# Editing a minibinder against an Hpt protein

The target was an Hpt protein from Alphaproteobacteria.

Target sequence: MMSKIIDLDHLNAMTGGDVELAREVLGIFKHQSDIWGRLLDVNAPCEQWADAAHSIKGSARSIGAMELGEACHAAEIRGREGNVSAAEAGVLISAIKDKMTEATEALAKVEHQLSMSESFKAS

Starting minibinder: DELIEALLDLLEMYQRFVREAREAGDEEAYRAYKEQFDKIVRVLRKLLRQRPDPKARARFERILGGN

Every structure and outcome below reflects a computed view of the interface, not a laboratory measurement.

1. Y14N replaced a tyrosine on the binder's first helix that lay against target Q32 and hydrogen-bonded to it. The predicted consequence for complex formation was a gain, and this variant became the parent sequence, the base for further edits. N14 kept the bond, while binder Q36 gained hydrogen bonds to target Q32 and the backbone of target I28. The smaller side chain may have let Q36 settle into place.

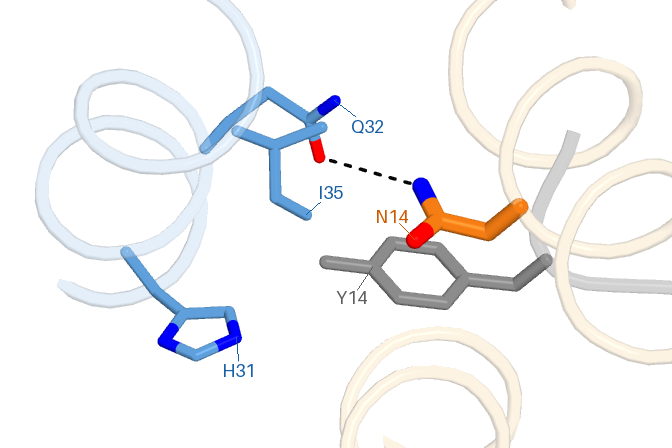
Y14N near target H31, Q32 and I35, with the old side chain gray, the new one orange and target residues blue. Only one of the repeated predictions is pictured each time, with dashes for its possible hydrogen bonds; the discussion ignores those that don't recur across predictions.

2. L10Y, M13I, Q36Y and R51P came together. Binder L10 had touched target F29, Q32 and W36, and M13 target L39; second-helix Q36 had bonded to target I28 and Q32, and loop residue R51 to the target M14 backbone. The complex was predicted to form less readily. Both tyrosines and I13 kept those partners, but P51 made no lasting contact. The lost bond or the aromatic bulk could have been responsible.

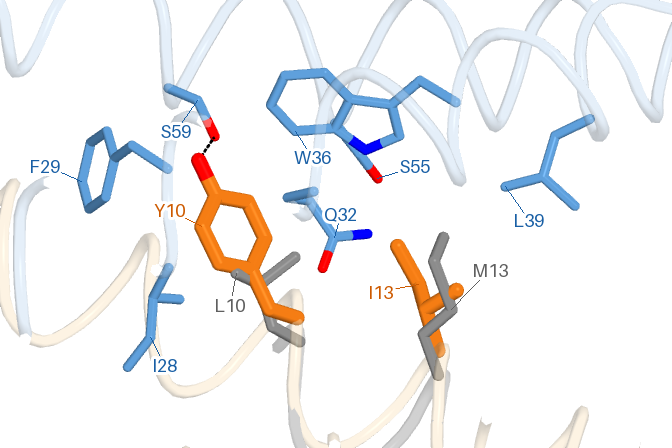
L10Y and M13I with target F29, Q32, W36, L39 and S59.

3. L3I and A6S on the first helix joined Q36T and K46Y on the second. L3 had nestled among target M14, V25, F29 and S62, A6 had grazed the area around target S59, Q36 had bonded to target I28 and Q32, and K46 had formed a salt bridge with target E24. Interaction was strongly disfavoured in the prediction. I3 kept only target M14, and the Q36 bonds and the salt bridge disappeared, so several losses probably added up.

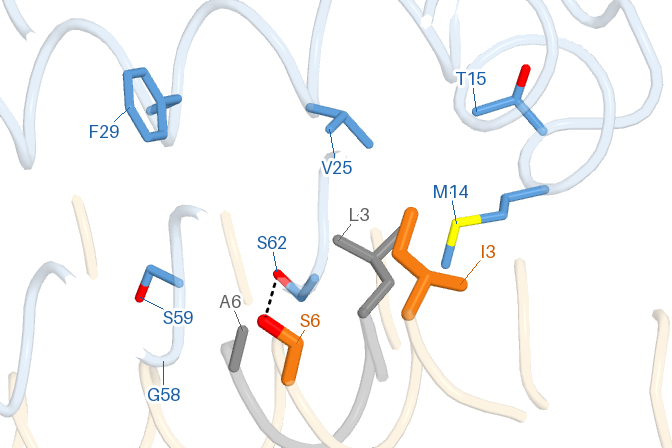
L3I and A6S with target M14, V25, F29, S59 and S62.

4. E2D, N14Y, Q36N and V43L altered the binder's hydrogen-bonding partners for target Q32, along with E2, which had touched target S62, and V43, which had met target L21, E24 and I28. The variant was expected to lose much affinity. L43 additionally reached target V25, but positions 14 and 36 lost their hydrogen bonds and the first helix shed contacts. No single edit could be blamed.

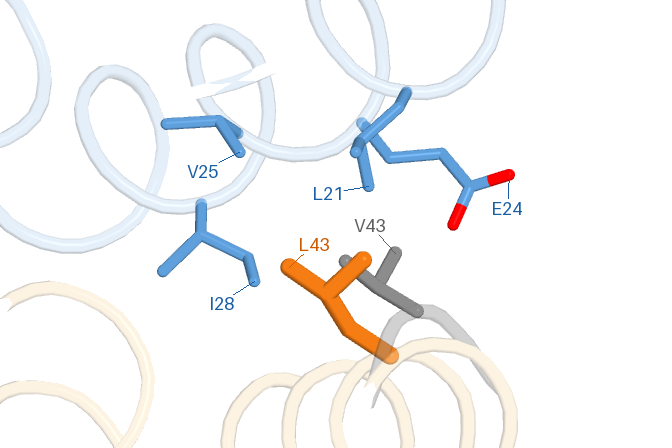
V43L with target L21, E24, V25 and I28.

5. D1S and Y33A changed the binder's first residue, which had brushed target M14, and a second-helix tyrosine that rested on target I35 and bonded to target R38. They made essentially no difference to predicted complex formation and were not kept. A33 had no stable contact, suggesting that the tyrosine's interactions were dispensable here.

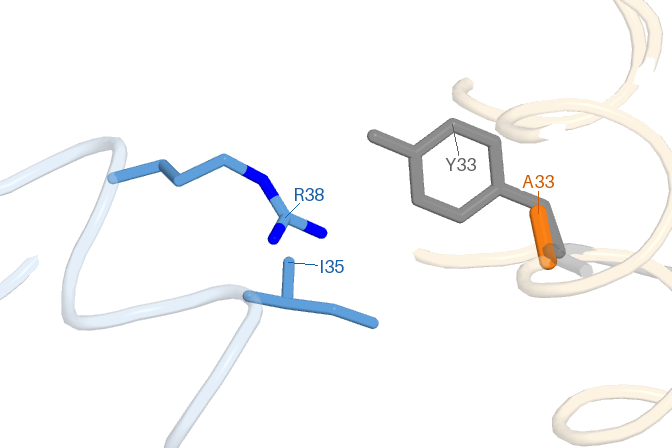
Y33A with target I35 and R38.

6. N14L exchanged the amide bonded to target Q32 for a hydrophobic side chain of similar size. Upon this edit, the modelled complex formed less readily. L14 only skimmed target Q32, and binder Q36 lost its bond to the target I28 backbone. Polarity, as well as size, seemed to matter at position 14.

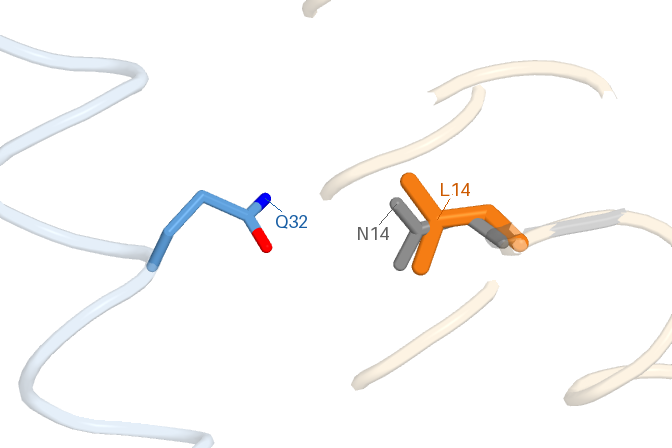
N14L beside target Q32, with the old binder laid onto the new pose.

7. L7S shortened a first-helix leucine that leaned on target I28 and F29. Predicted interaction was about unaffected, and the parent sequence stayed. S7 had no persistent partner, and binder L3 and L10 also lost touch with target F29, which implied that contact with this ring contributed little.

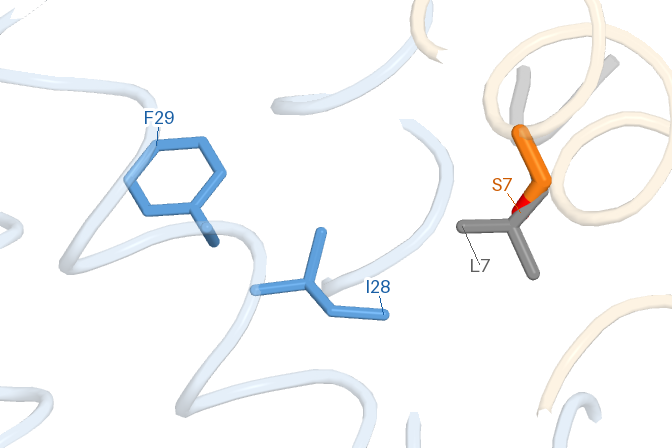
L7S with target I28 and F29.

8. L3A trimmed the leucine lying among target M14, V25, F29 and S62. The variant was predicted to lose affinity. A3 reached only target M14, and binder E2 lost its contact with target S62. This single edit suggested that position 3 needed enough hydrophobic bulk to span the patch.

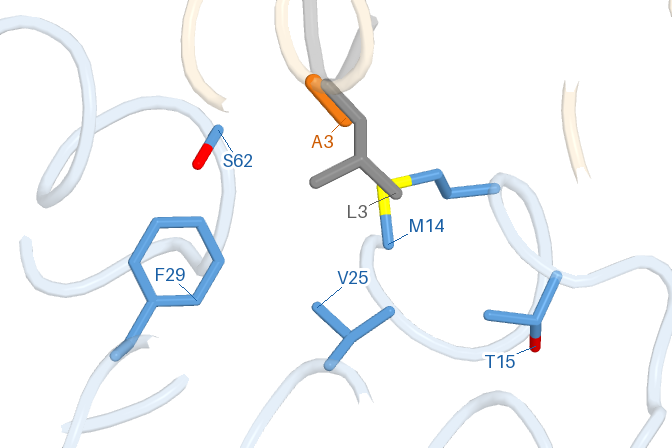
L3A with target M14, V25, F29 and S62.

9. K46R altered the lysine that lay against target L21 and paired with target E24. The computed effect on complex formation was negligible, and the edit was not carried forward. R46 kept both interactions and added a salt bridge to target D18. Charge pairs compete with water, which may explain why the addition brought no clear benefit.

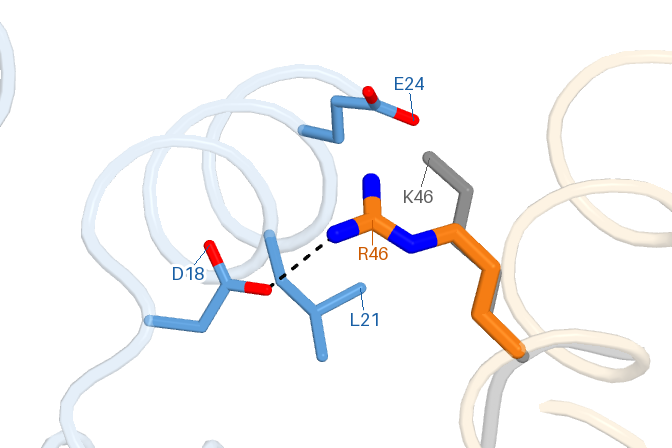
K46R with target D18, L21 and E24.

10. L10Y and R51W replaced the leucine touching target F29, Q32 and W36 and the arginine bonded to the target M14 backbone. The complex was expected to form less readily. Yet W51 kept that bond and Y10 added contact with target I28 and S59, although binder L3 lost target S62. Both variants containing Y10 had fared worse, hinting at crowding, but both had also changed R51.

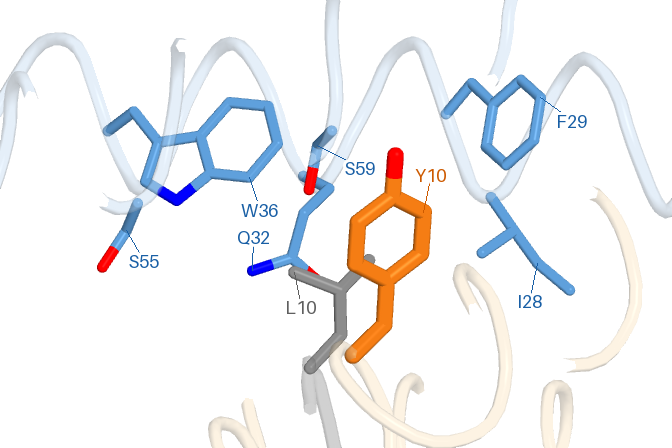
L10Y with target I28, F29, Q32, W36 and S59.

11. A6E lengthened an alanine in slight contact with target G58, S59 and S62. Modelled interaction was largely unchanged, so the parent sequence stood. E6 pressed against these residues and target F29 and hydrogen-bonded to target S59, while binder E2 and L3 lost contacts in the same area. The gains and losses may have cancelled.

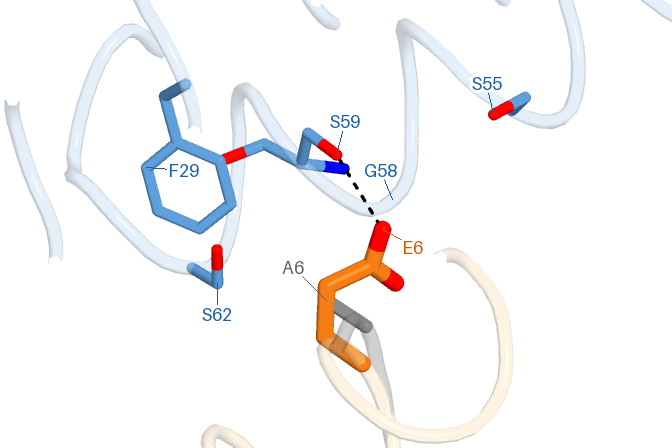
A6E with target F29, G58, S59 and S62.

12. N14S put a shorter polar residue in place of the asparagine bonded to target Q32. The variant lost predicted affinity. S14 made no consistent contact, probably for lack of reach. Of the residues tried here, asparagine appeared to suit best because it made the bond without tyrosine's bulk.

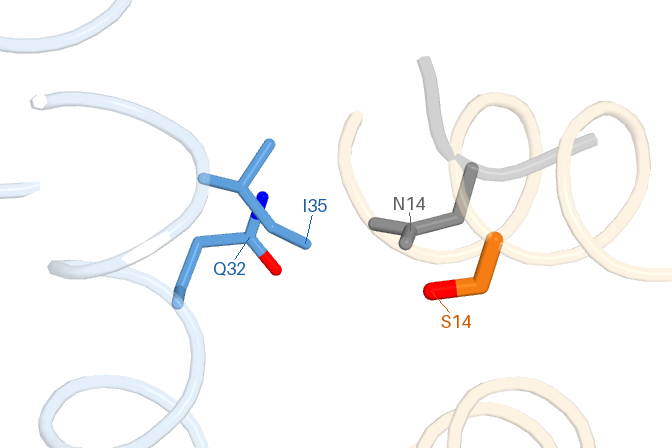
N14S with target Q32 and I35.

13. L7F and L10K changed neighbouring leucines on the first helix's face, which together had covered target I28, F29, Q32 and W36. The predicted consequence for complex formation was a large loss. F7 met target V25 and I28, and K10 touched target Q32 and bonded to target S59, but binder E2 and L3 both lost target S62. The larger ring, the positive charge or both may have unseated the helix.

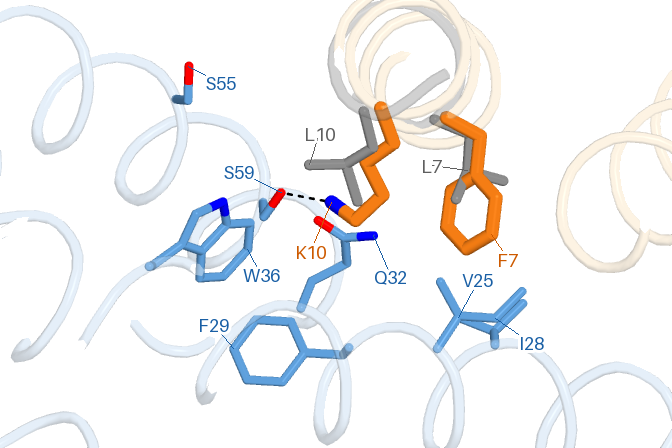
L10K and L7F with target V25, I28, F29, Q32, W36 and S59.

14. E2I and A32S changed a first-helix glutamate touching target S62 and a second-helix alanine that scarcely reached target H31. The complex was predicted to form more readily, and this variant became the parent sequence. I2 spread across target M14, R61 and S62, while binder S32 and Q36 gained hydrogen bonds to target H31. Either the hydrophobic coverage or the polar network could have helped; the edits were not tested separately.

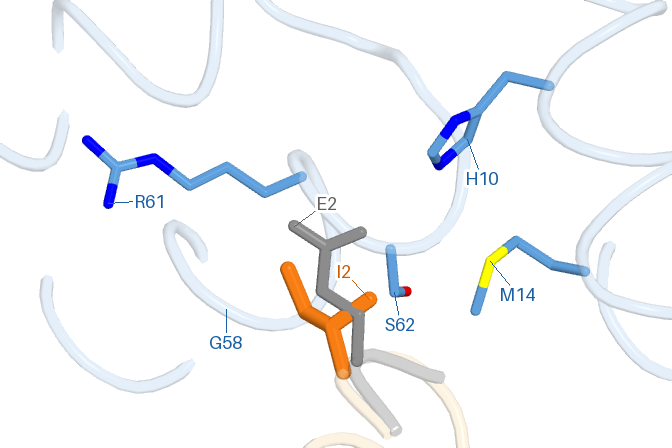
E2I with target M14, R61 and S62.

15. E5D, F17L, S32G and Q36P were combined. E5 had no regular target partner, F17 had covered target I35 and L39, and S32 and Q36 had both bonded to target H31. Interaction was predicted to be disfavoured. L17 merely grazed target I35, and the hydrogen bonds from positions 32 and 36 vanished. Glycine and proline may also have destabilized the second helix.

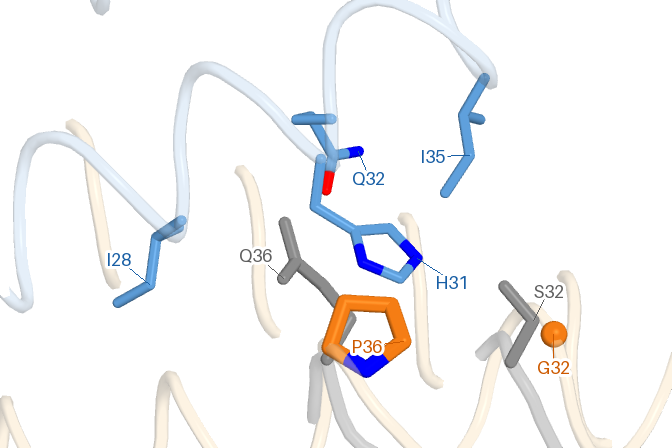
Q36P and S32G with target I28, H31, Q32 and I35.

16. Q36W and K39R replaced the glutamine bonded to target I28, H31 and Q32 and a lysine that touched target I28 and bonded to target H31. Computed affinity fell. The new tryptophan kept a bond only to target H31, R39 made little contact, and binder S32 lost its bonds. A bulky ring probably could not reproduce the network of an amide, which both donates and accepts hydrogen bonds.

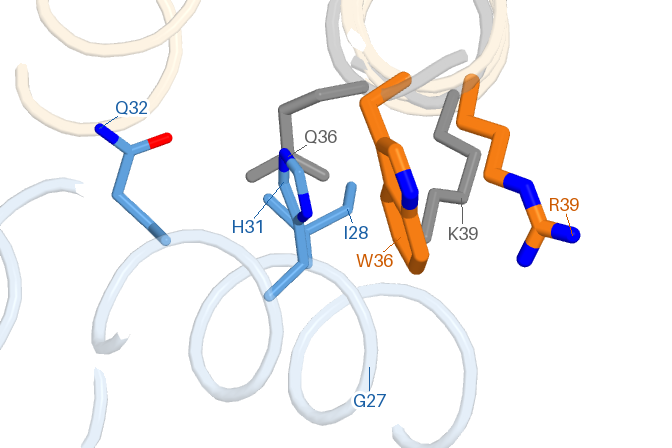
Q36W and K39R with target G27, I28, H31 and Q32.

17. D9R, L10D, E27R and Q50M spanned both helices. D9 and E27 had lacked stable target contacts, L10 had touched target F29, Q32 and W36, and Q50 had brushed target T15, D18 and L21. The predicted result was a gain in complex formation, and all four edits entered the parent sequence. D10 bonded to target S59, M50 settled on target L21, R9 skimmed target H54, S55 and G58, and R27 found no partner. Tyrosine and lysine at position 10 had also bonded to target S59 in poorer variants, so that bond alone did not explain the gain. Aspartate's compactness or methionine's hydrophobic contact may have contributed.

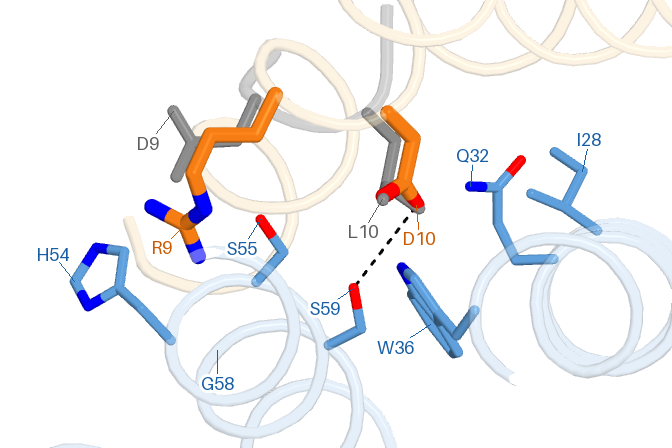
L10D and D9R with target Q32, H54, S55, G58 and S59.

18. Q36N shortened by one methylene the side chain bonded to target H31, Q32 and the I28 backbone. The modelled complex formed less readily. N36 still bonded to target H31 and Q32 but lost target I28, and binder F17 lost target L39. Since the amide was preserved, glutamine's reach was the likely advantage.

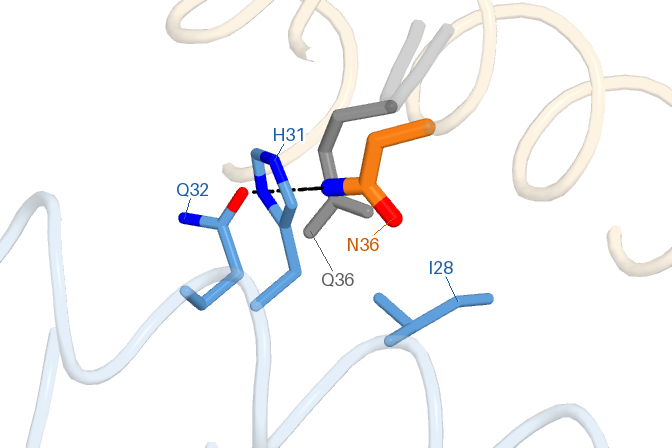
Q36N with target I28, H31 and Q32.

The best design overall was variant 17, predicted to be far better than the start. It carried E2I, D9R, L10D, Y14N, E27R, A32S and Q50M.

Final sequence: DILIEALLRDLEMNQRFVREAREAGDREAYRSYKEQFDKIVRVLRKLLRMRPDPKARARFERILGGN

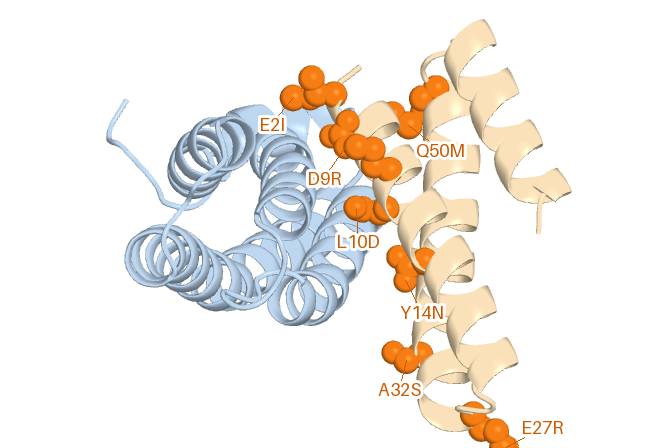
The whole final complex, with the target pale blue, the binder pale orange and side chains that differ from the start as orange spheres.

Against this target, the predictions favoured a precisely sized polar centre: binder N14 bonding to target Q32, and binder Q36 reaching target H31, Q32 and the I28 backbone. They also favoured leucine at binder position 3, against target M14 and V25. Single edits supported each of these three choices.

Around that centre, the best design placed hydrophobic M13 and F17 over target I35, W36 and L39, and I40 and V43 over target I28, while either lysine or arginine at position 46 suited target E24. Hydrophobic I2 and M50 and small polar S32 and D10 were favoured only as parts of combined edits.

The predictions argued against shrinking L3, placing tyrosine, leucine or serine at position 14, or shortening Q36. Less certainly, because other edits accompanied them, they disfavoured aromatic residues or proline at position 36 and tyrosine or lysine at position 10. Extra contacts alone, as with A6E and K46R, did not improve predicted binding.